# Substitutions in a minibinder against dCTP deaminase

The target was the dUMP-forming dCTP deaminase of Methanocaldococcus jannaschii: MILSDKDIIDYVTSKRIIIKPFNKDFVGPCSYDVTLGDEFIIYDDEVYDLSKELNYKRIKIKNSILVCPLNYNLTEEKINYFKEKYNVDYVVEGGVLGTTNEYIELPNDISAQYQGRSSLGRVFLTSHQTAGWIDAGFKGKITLEIVAFDKPVILYKNQRIGQLIFSKLLSPADVGYSERKTSKYAYQKSVMPSLIHLDNHKKD

The starting design was a 67-residue minibinder: GERRRELEARLARIQRQNEALKAEYRAWFAEHGGEPDAKPTMQAFFQRLLPYMHQIKAVQAQIKALQ

Predicted structure:
């Protein structure tokens, strides 16, 4: 059962769902709009060895970031040009990880799904690469996998980047996401790199 | 040399294919992109685009290695 606008407001008001910050104007008929945060991660490895912690660079923006397609062939001259002409804080090439501003907490009887905006698809920009499923009991910010497919796209912190759809489970989950010993991203308050290398070390 | 010219010709061909697919997507999006069931088709277009972007990047790297 998908939560309507009334249900979302009721659940947030009663603190059964936590959304911080919460803006009532972001409630749609059956969704809640979320905004782009100011922290990003770029992986720095030639080859991803998923048995090991990946190398990455953390970026924090004041206002905006320009994201180039992976085949853009970005040079230092082009970076300086973009920064001067468009007044962007950073210029990146390829995929970048970001987060929502919104920190959420879901009870064990509510799951969610993240969806990008169709208006961003119109300019060849995606903000999630998988189904966007968020397990019941999840607590944290939502990770975004941002890719531009055509031309460089300027993104601004606090812009609406996507939406959450909340679903009531038939029965509460016995062990929520953040209660599991193997949950890697529980209580995420900033963008985190992949932690897949811990799968071999987290048993028991 | 000859190797560089061959790689540059391959790059141009793949770039034309990439641009043609983007034009197809723009035409499709203009007519259907706002429809409620558009997202699976949109995802399929991005899945078709991604290999071209990787091929372009790979050929560009090979050309750079000749310098």
């Amino acid at each position: 059962m998908i939560l309507s606008d009334k249900d979302i407001i009721d659940y947030v008001t009663s603190k059964r769902i936590i959304i911080k910050p919460f803006n009532k104007d972001f409630v749609g008929p059956c969704s809640y709009d979320v905004t782009l945060g100011d922290e990003f991660i770029i992986y720095d490895d030639e080859v991803y060895d998923l048995s090991k912690e990946l190398n990455y660079k953390r970026i924090k923006i004041k206002n905006s970031i320009l994201v180039c397609p992976l085949n853009y062939n970005l040079t230092e001259e082009k970076i300086n040009y973009f920064k001067e002409k468009y007044n962007v804080d950073y210029v990146v090439e390829g995929g970048v990880l970001g987060t929502t501003n919104e920190y959420i907490e879901l009870p064990n009887d509510i799951s969610a799904q993240y969806q990008g905006r169709s208006s961003l698809g119109r300019v060849f920009l995606t903000s999630h690469q998988t189904a966007g499923w968020i397990d019941a009991g999840f607590k944290g910010k939502i990770t975004l996998e941002i890719v531009a497919f055509d031309k460089p796209v300027i993104l601004y912190k606090n812009q609406r980047i996507g939406q959450l759809i909340f679903s009531k489970l038939l029965s509460p989950a016995d062990v929520g996401y953040s209660e599991r010993k193997t949950s890697k991203y529980a209580y995420q308050k900033s963008v985190m790199p992949s932690l897949i290398h811990l799968d071999n070390h987290k048993k028991d | 040399g000859e190797r560089r010219r061959e790689l540059e010709a391959r790059l141009a061909r793949i770039q034309r294919q990439n641009e043609a697919l983007k034009a197809e997507y723009r035409a499709w999006f203009a007519e259907h992109g706002g429809e409620p069931d558009a997202k699976p088709t949109m995802q399929a277009f991005f899945q078709r685009l991604l290999p071209y972007m990787h091929q372009i990047k790979a050929v560009q790297a090979q050309i750079k290695a000749l310098q």

Two binder helices lay across a hydrophobic patch formed by target Phe124 and Phe149. Around it, the target offered the charges of Arg122 and Asp150, the backbone of Gly116 and Gly121, and a loop bearing Leu70 and Asn71. Throughout, residues numbered above 67 belong to the target, and the rest to the binder.

All structures and binding effects here were computed, and only experiments could confirm them. Each mutant was built from, and compared with, the best design up to that point, called the parent.

## 1. R26I and F29Y

In the binder's first helix, Arg26 touched target Phe124 and formed a salt bridge with Asp150, while Phe29 rested against Arg122. The mutant was predicted to bind far worse. It could not be placed reliably on the target. Losing the charge pair may have mattered, as may the added hydroxyl at position 29.

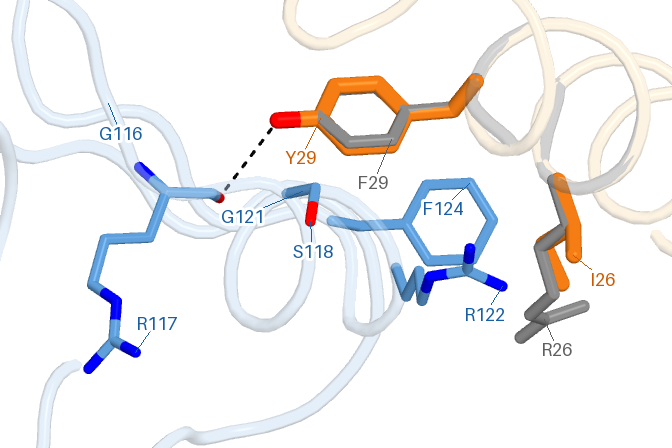
F29Y and R26I near target Arg122 and Phe124, with the old binder overlaid on the new pose, old side chains gray, new ones orange and target residues blue. In every panel, a dashed line is a polar contact in that particular model; the discussion ignores those that don't recur across predictions.

## 2. K22L, F29A and F46L

Lys22 paired with target Asp150, Phe29 met Arg122, and Phe46 sat among Phe124, Thr126 and Phe149. Together, these substitutions were expected to hurt greatly. No dependable arrangement emerged, plausibly because a charge and two aromatic rings disappeared at once.

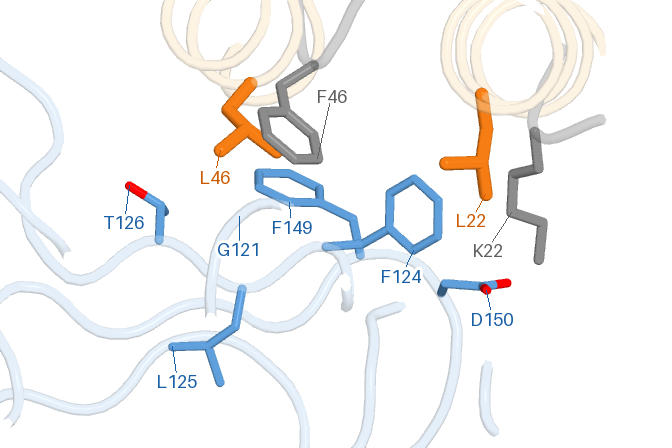
F46L and K22L beside target Phe124, Phe149 and Asp150.

## 3. L49M and Q60S

Leu49 lay against target Phe124 and Phe149, and Gln60 grazed Asn71 and Asn73. The mutant came out about level in the prediction, so the parent stayed. Met49 reached the same rings, suggesting that either hydrophobic chain suited the patch. Ser60 only brushed Asn73, and Arg26 lost its contacts.

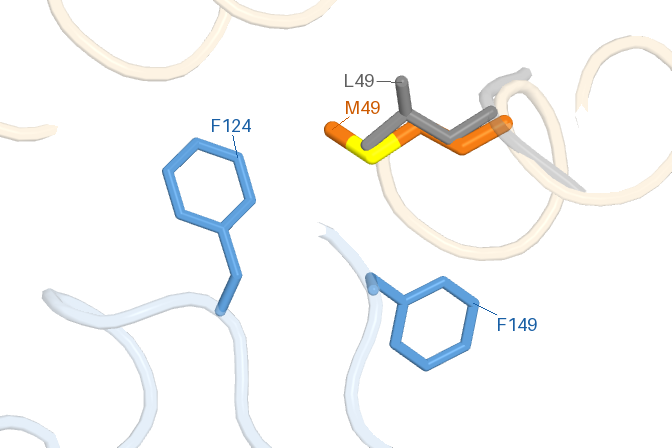
L49M with target Phe124 and Phe149.

## 4. K39Q and Q60R

In the second helix, Lys39 hydrogen-bonded to the backbone of target Gly116, while Gln60 only skimmed the Asn71 loop. This pair was predicted to boost binding, and the mutant became the parent.

Gln39 kept the backbone bond, leaned on Gln115 and hydrogen-bonded to His128. The longer Arg60 bonded to the backbone of Asn71, although Lys57 lost its bond to Leu70 and its salt bridge with Glu93. Either new residue could have supplied the gain.

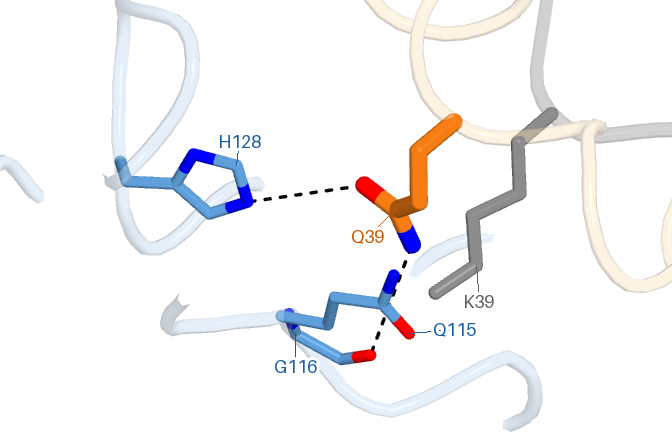
K39Q among target Gln115, Gly116 and His128.

## 5. Q39E and M53F

Gln39 bonded to target Gly116 and His128, and Met53 nestled among Pro69, Leu70, Asn71 and Phe149. The mutant came out far behind in the prediction, with its placement uncertain. A glutamate side chain cannot donate the hydrogen bond that lysine or glutamine can, and a rigid ring at 53 may have crowded the loop.

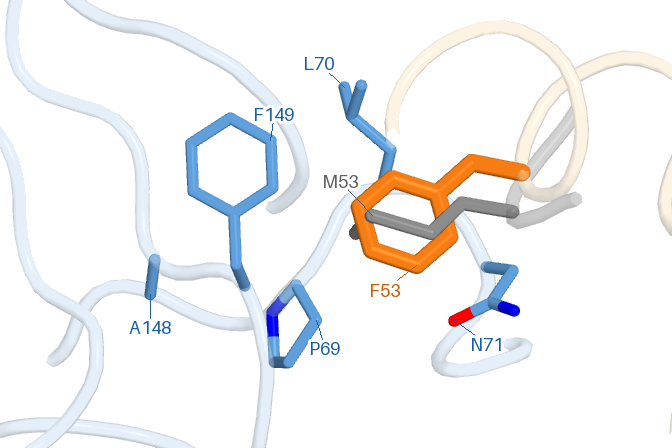
M53F near target Leu70, Asn71 and Phe149.

## 6. N18F, L49M and M53Q

Asn18 lightly touched target Asn71, Leu49 covered Phe124 and Phe149, and Met53 lay between Phe149 and the Asn71 loop. The combination was expected to help, and all three substitutions were carried forward.

Gln53 retained most of the packing and added hydrogen bonds to Asn71 and the backbone of Ala148, so an amide seemed to suit this polar rim. Met49 kept both rings, and Phe18 remained peripheral. Elsewhere, Gln43 bonded to Thr126, Gln47 bonded to the backbone of Gln129, and Phe46 reached Leu125. Gln53 offered a tempting explanation, but was not tested alone.

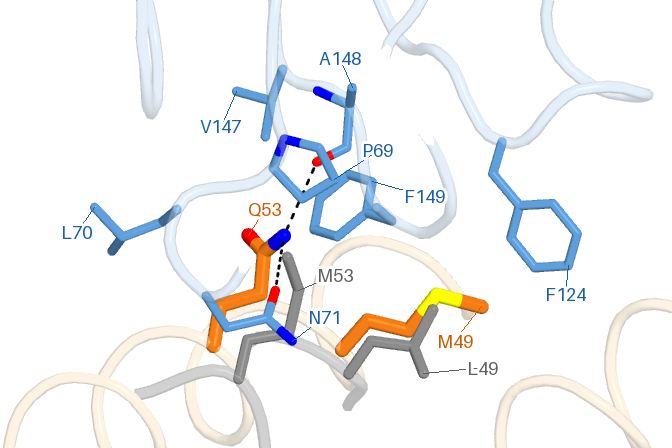
M53Q and L49M with target Asn71, Phe124, Ala148 and Phe149.

## 7. F29D and H54L

Phe29 now spanned target Ser118, Gly121 and Arg122, while His54 touched Leu70. These changes were predicted to diminish binding sharply. Asp29 formed a salt bridge with Arg122 and Leu54 still met Leu70, but Arg26 lost its bridge to Asp150 and Gln43 switched partners. The new charge pair probably could not replace the ring's broad contact.

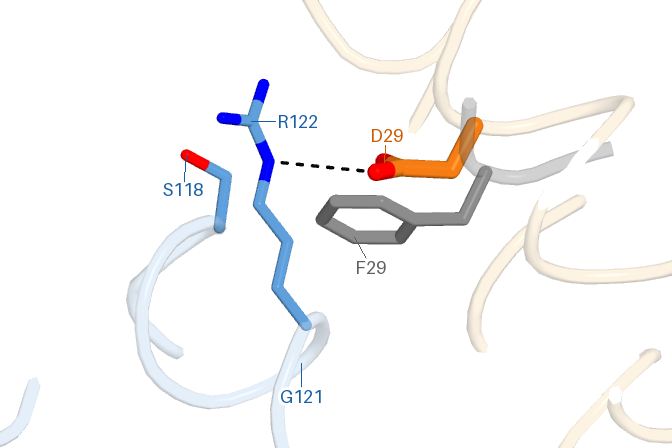
F29D beside target Ser118, Gly121 and Arg122.

## 8. K22R and Q53V

Lys22 paired with target Asp150, and Gln53 bonded to Asn71 and Ala148. The mutant was predicted to bind much worse, and its contacts were unresolved. Arginine preserved the charge, so suspicion fell more on valine, which is short, poorly suited to helices and incapable of side-chain hydrogen bonds.

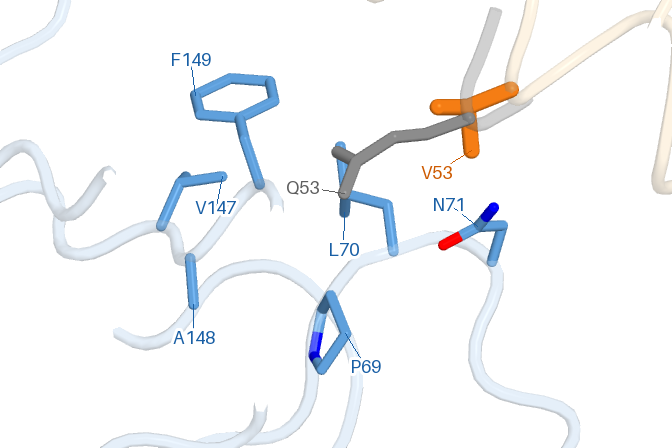
Q53V near target Asn71, Ala148 and Phe149.

## 9. Y25V and M49Y

Tyr25 bonded to the backbone of target Gly121 and lay against Phe124, while Met49 contacted Phe124 and Phe149. The pair was expected to hurt badly. No trustworthy complex resulted. Valine lacked tyrosine's reach and hydroxyl, and a ring at 49 may have been too bulky where leucine and methionine had fitted.

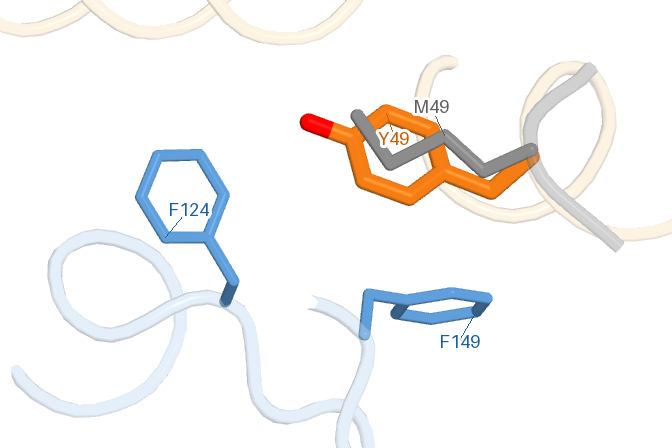
M49Y with target Phe124 and Phe149.

## 10. Q39E and Q53F

Both glutamines bonded to target backbone, Gln39 at Gly116 and Gln53 at Ala148. In the prediction, this mutant came out far behind and had no settled position. The same two replacements had appeared in mutant 5, again together, so the likely costs of a lost donor and added bulk remained inseparable.

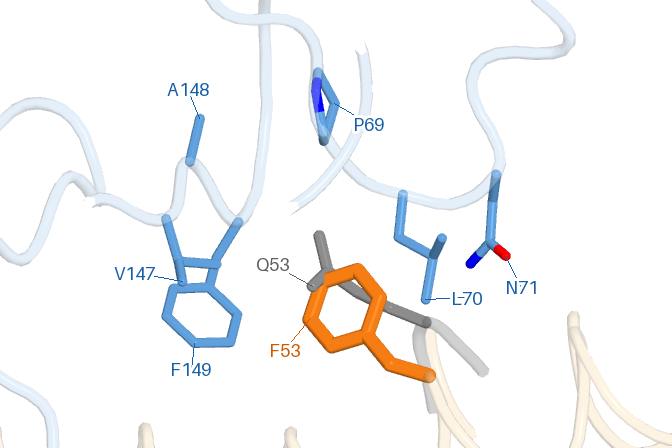
Q53F beside target Leu70, Asn71 and Ala148.

## 11. Y25Q and K57L

Tyr25 engaged target Gly121 and Phe124, and Lys57 rested on Leu70. The substitutions were predicted to diminish binding greatly, leaving the interface undefined. Glutamine can form hydrogen bonds, but perhaps could not reproduce the ring's packing. Removing the lysine may also have contributed.

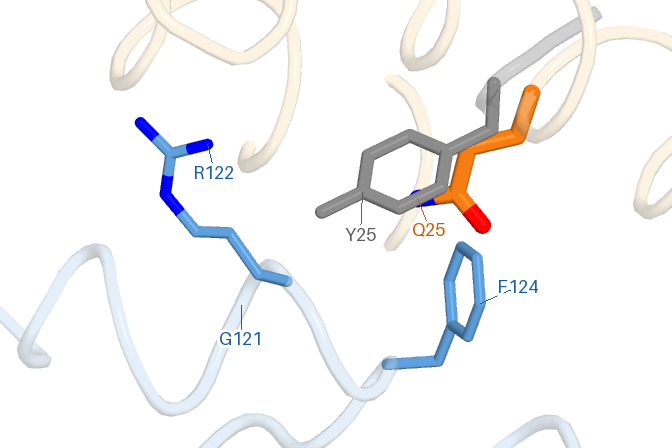
Y25Q near target Gly121, Arg122 and Phe124.

## 12. K22Q, Q39R and Q47R

Lys22 bridged to target Asp150, while Gln39 and Gln47 bonded to the backbone at Gly116 and Gln129. This mutant was predicted to bind far worse. Without a reliable structure, the lost salt bridge and the difficulty of fitting large arginines near the backbone were only candidate explanations.

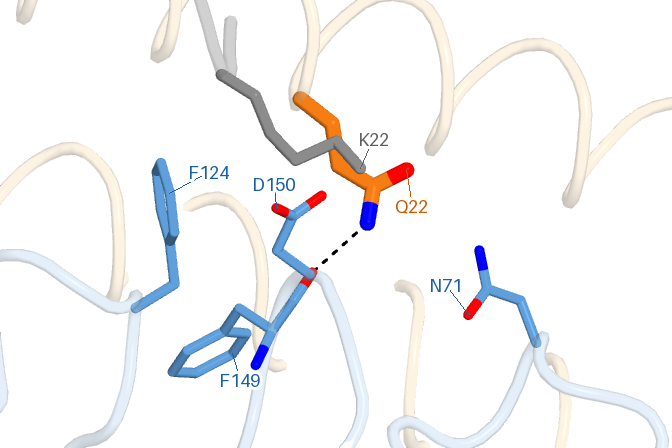
K22Q with target Phe124, Phe149 and Asp150.

## 13. F18M, M49L and R60Q

Phe18 grazed target Asn71 and Phe149, Met49 covered the aromatic patch, and Arg60 bonded to Asn71 and touched Asn73. The changes were expected to hurt severely, and the binder found no convincing placement. Losing arginine's reach was one possible cause. Yet Leu49 and Gln60 had both served in the starting design, so the contacts did not explain so large a drop.

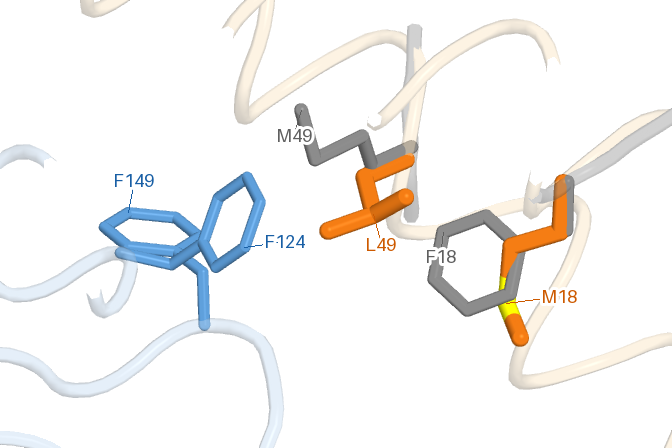
M49L and F18M near target Phe124 and Phe149, with the old binder overlaid on the new pose.

## 14. Q53K and K57V

Gln53 bonded to target Asn71 and Ala148, and both it and Lys57 touched Leu70. The mutant came out a long way behind in the prediction. Its geometry was uncertain, but lysine at 53 may have put an uncompensated charge beside Phe149, while valine at 57 may have fallen short of Leu70.

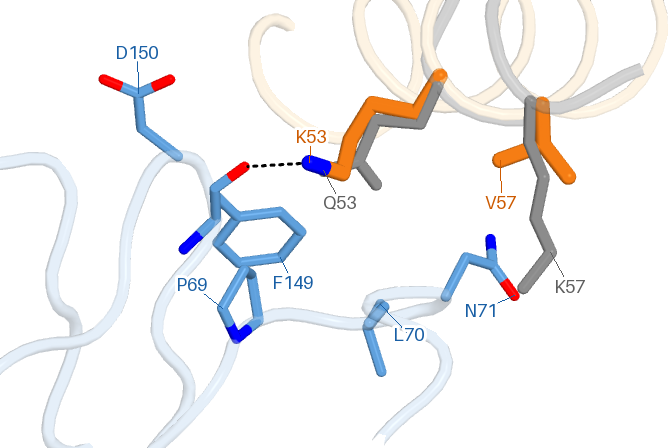
Q53K and K57V near target Leu70, Asn71 and Phe149, with the old binder superimposed on the new pose.

## 15. K22N, Q39Y and L50W

Lys22 paired with target Asp150, Gln39 met Gln115 and Gly116, and Leu50 leaned on Phe149. The trio was predicted to diminish binding steeply. No clear docking emerged. Asparagine removed the charge, and the two large aromatics may have held the helix off the surface.

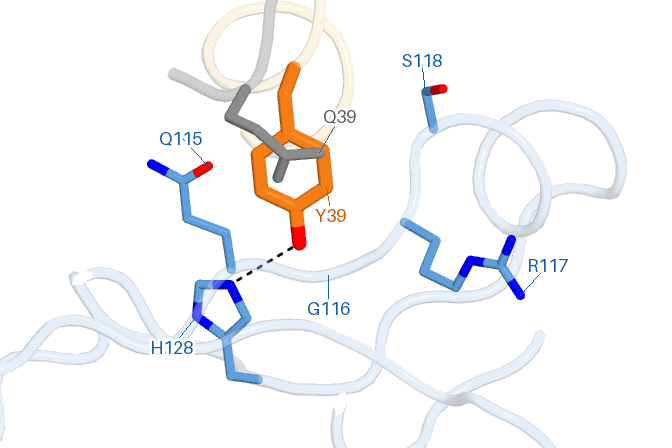
Q39Y among target Gln115, Gly116 and His128.

## 16. F29V and I56S

Phe29 covered target Ser118, Gly121 and Arg122, and Ile56 pressed against Asn71. The mutant was predicted to bind much worse. Val29 retained only Arg122, and Ser56 scarcely reached Asn71. Some contacts appeared elsewhere, but Gln39 and Gln43 lost their hydrogen bonds, suggesting that the smaller side chains let the binder shift.

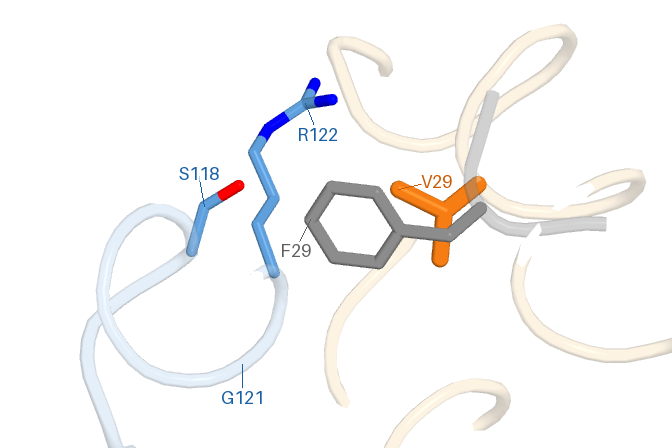
F29V beside target Ser118, Gly121 and Arg122.

## 17. F18I, Y25T and F46K

Phe18 sat at the edge of the site, Tyr25 engaged target Gly121 and Phe124, and Phe46 contacted Phe124, Leu125, Thr126 and Phe149. Replacing these rings was expected to hurt greatly. The complex could not be modelled with confidence. Burying lysine in the hydrophobic centre was probably costly, as was shortening residue 25.

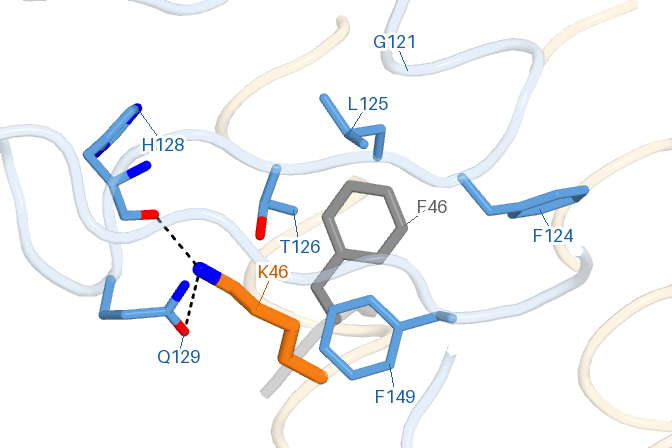
F46K among target Phe124, Leu125, Thr126 and Phe149.

## 18. A30D and L50M

Ala30 had no lasting contact with the target, and Leu50 touched Phe149. This mutant came out slightly ahead in the prediction, and both substitutions were kept. Asp30 also lacked a steady partner, whereas Met50 reached Val147 as well as Phe149. That longer reach may explain the small gain, although an indirect effect of Asp30 remained possible.

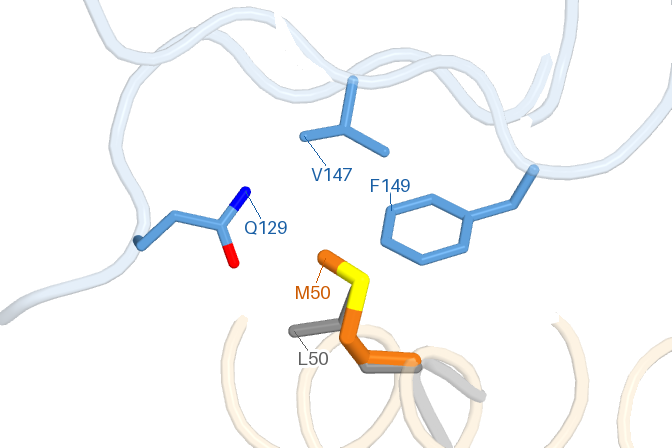
L50M with target Gln129, Val147 and Phe149.

## The final design and what the predictions favored

Mutant 18 was the best overall and was predicted to bind far better than the start. It carried N18F, A30D, K39Q, L49M, L50M, M53Q and Q60R.

Its sequence was: GERRRELEARLARIQRQFEALKAEYRAWFDEHGGEPDAQPTMQAFFQRMMPYQHQIKAVRAQIKALQ

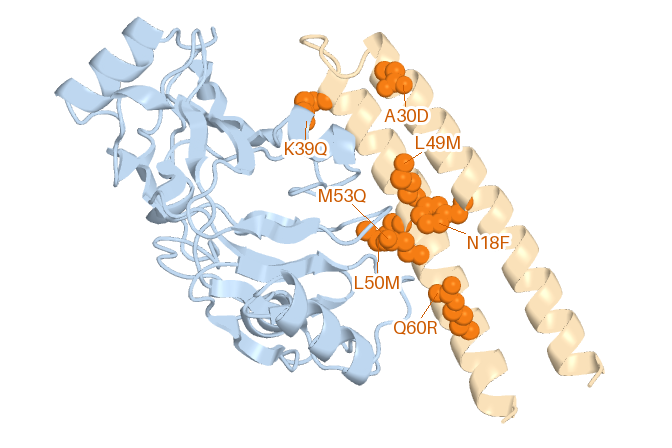
The final complex, with the target pale blue, the binder pale orange and side chains that differ from the start as orange spheres.

The predictions favored a hydrophobic centre over target Phe124 and Phe149, made of binder Phe46 with methionine or leucine at 49 and 50. On the first helix, they favored the rings of Tyr25 and Phe29 near Gly121, and Lys22 opposite Asp150. Around that centre, they favored long polar side chains that reached target backbone, namely glutamine at 39, 47 and 53 and arginine at 60, with Ile56 and Lys57 lying along the Asn71 loop.

Because substitutions always came in groups, each preference remained an inference. With that caution, the predictions argued against removing the rings at 25, 29 or 46, neutralizing Lys22, introducing aromatics at 39, 49, 50 or 53, and placing a charge at 39 or 53.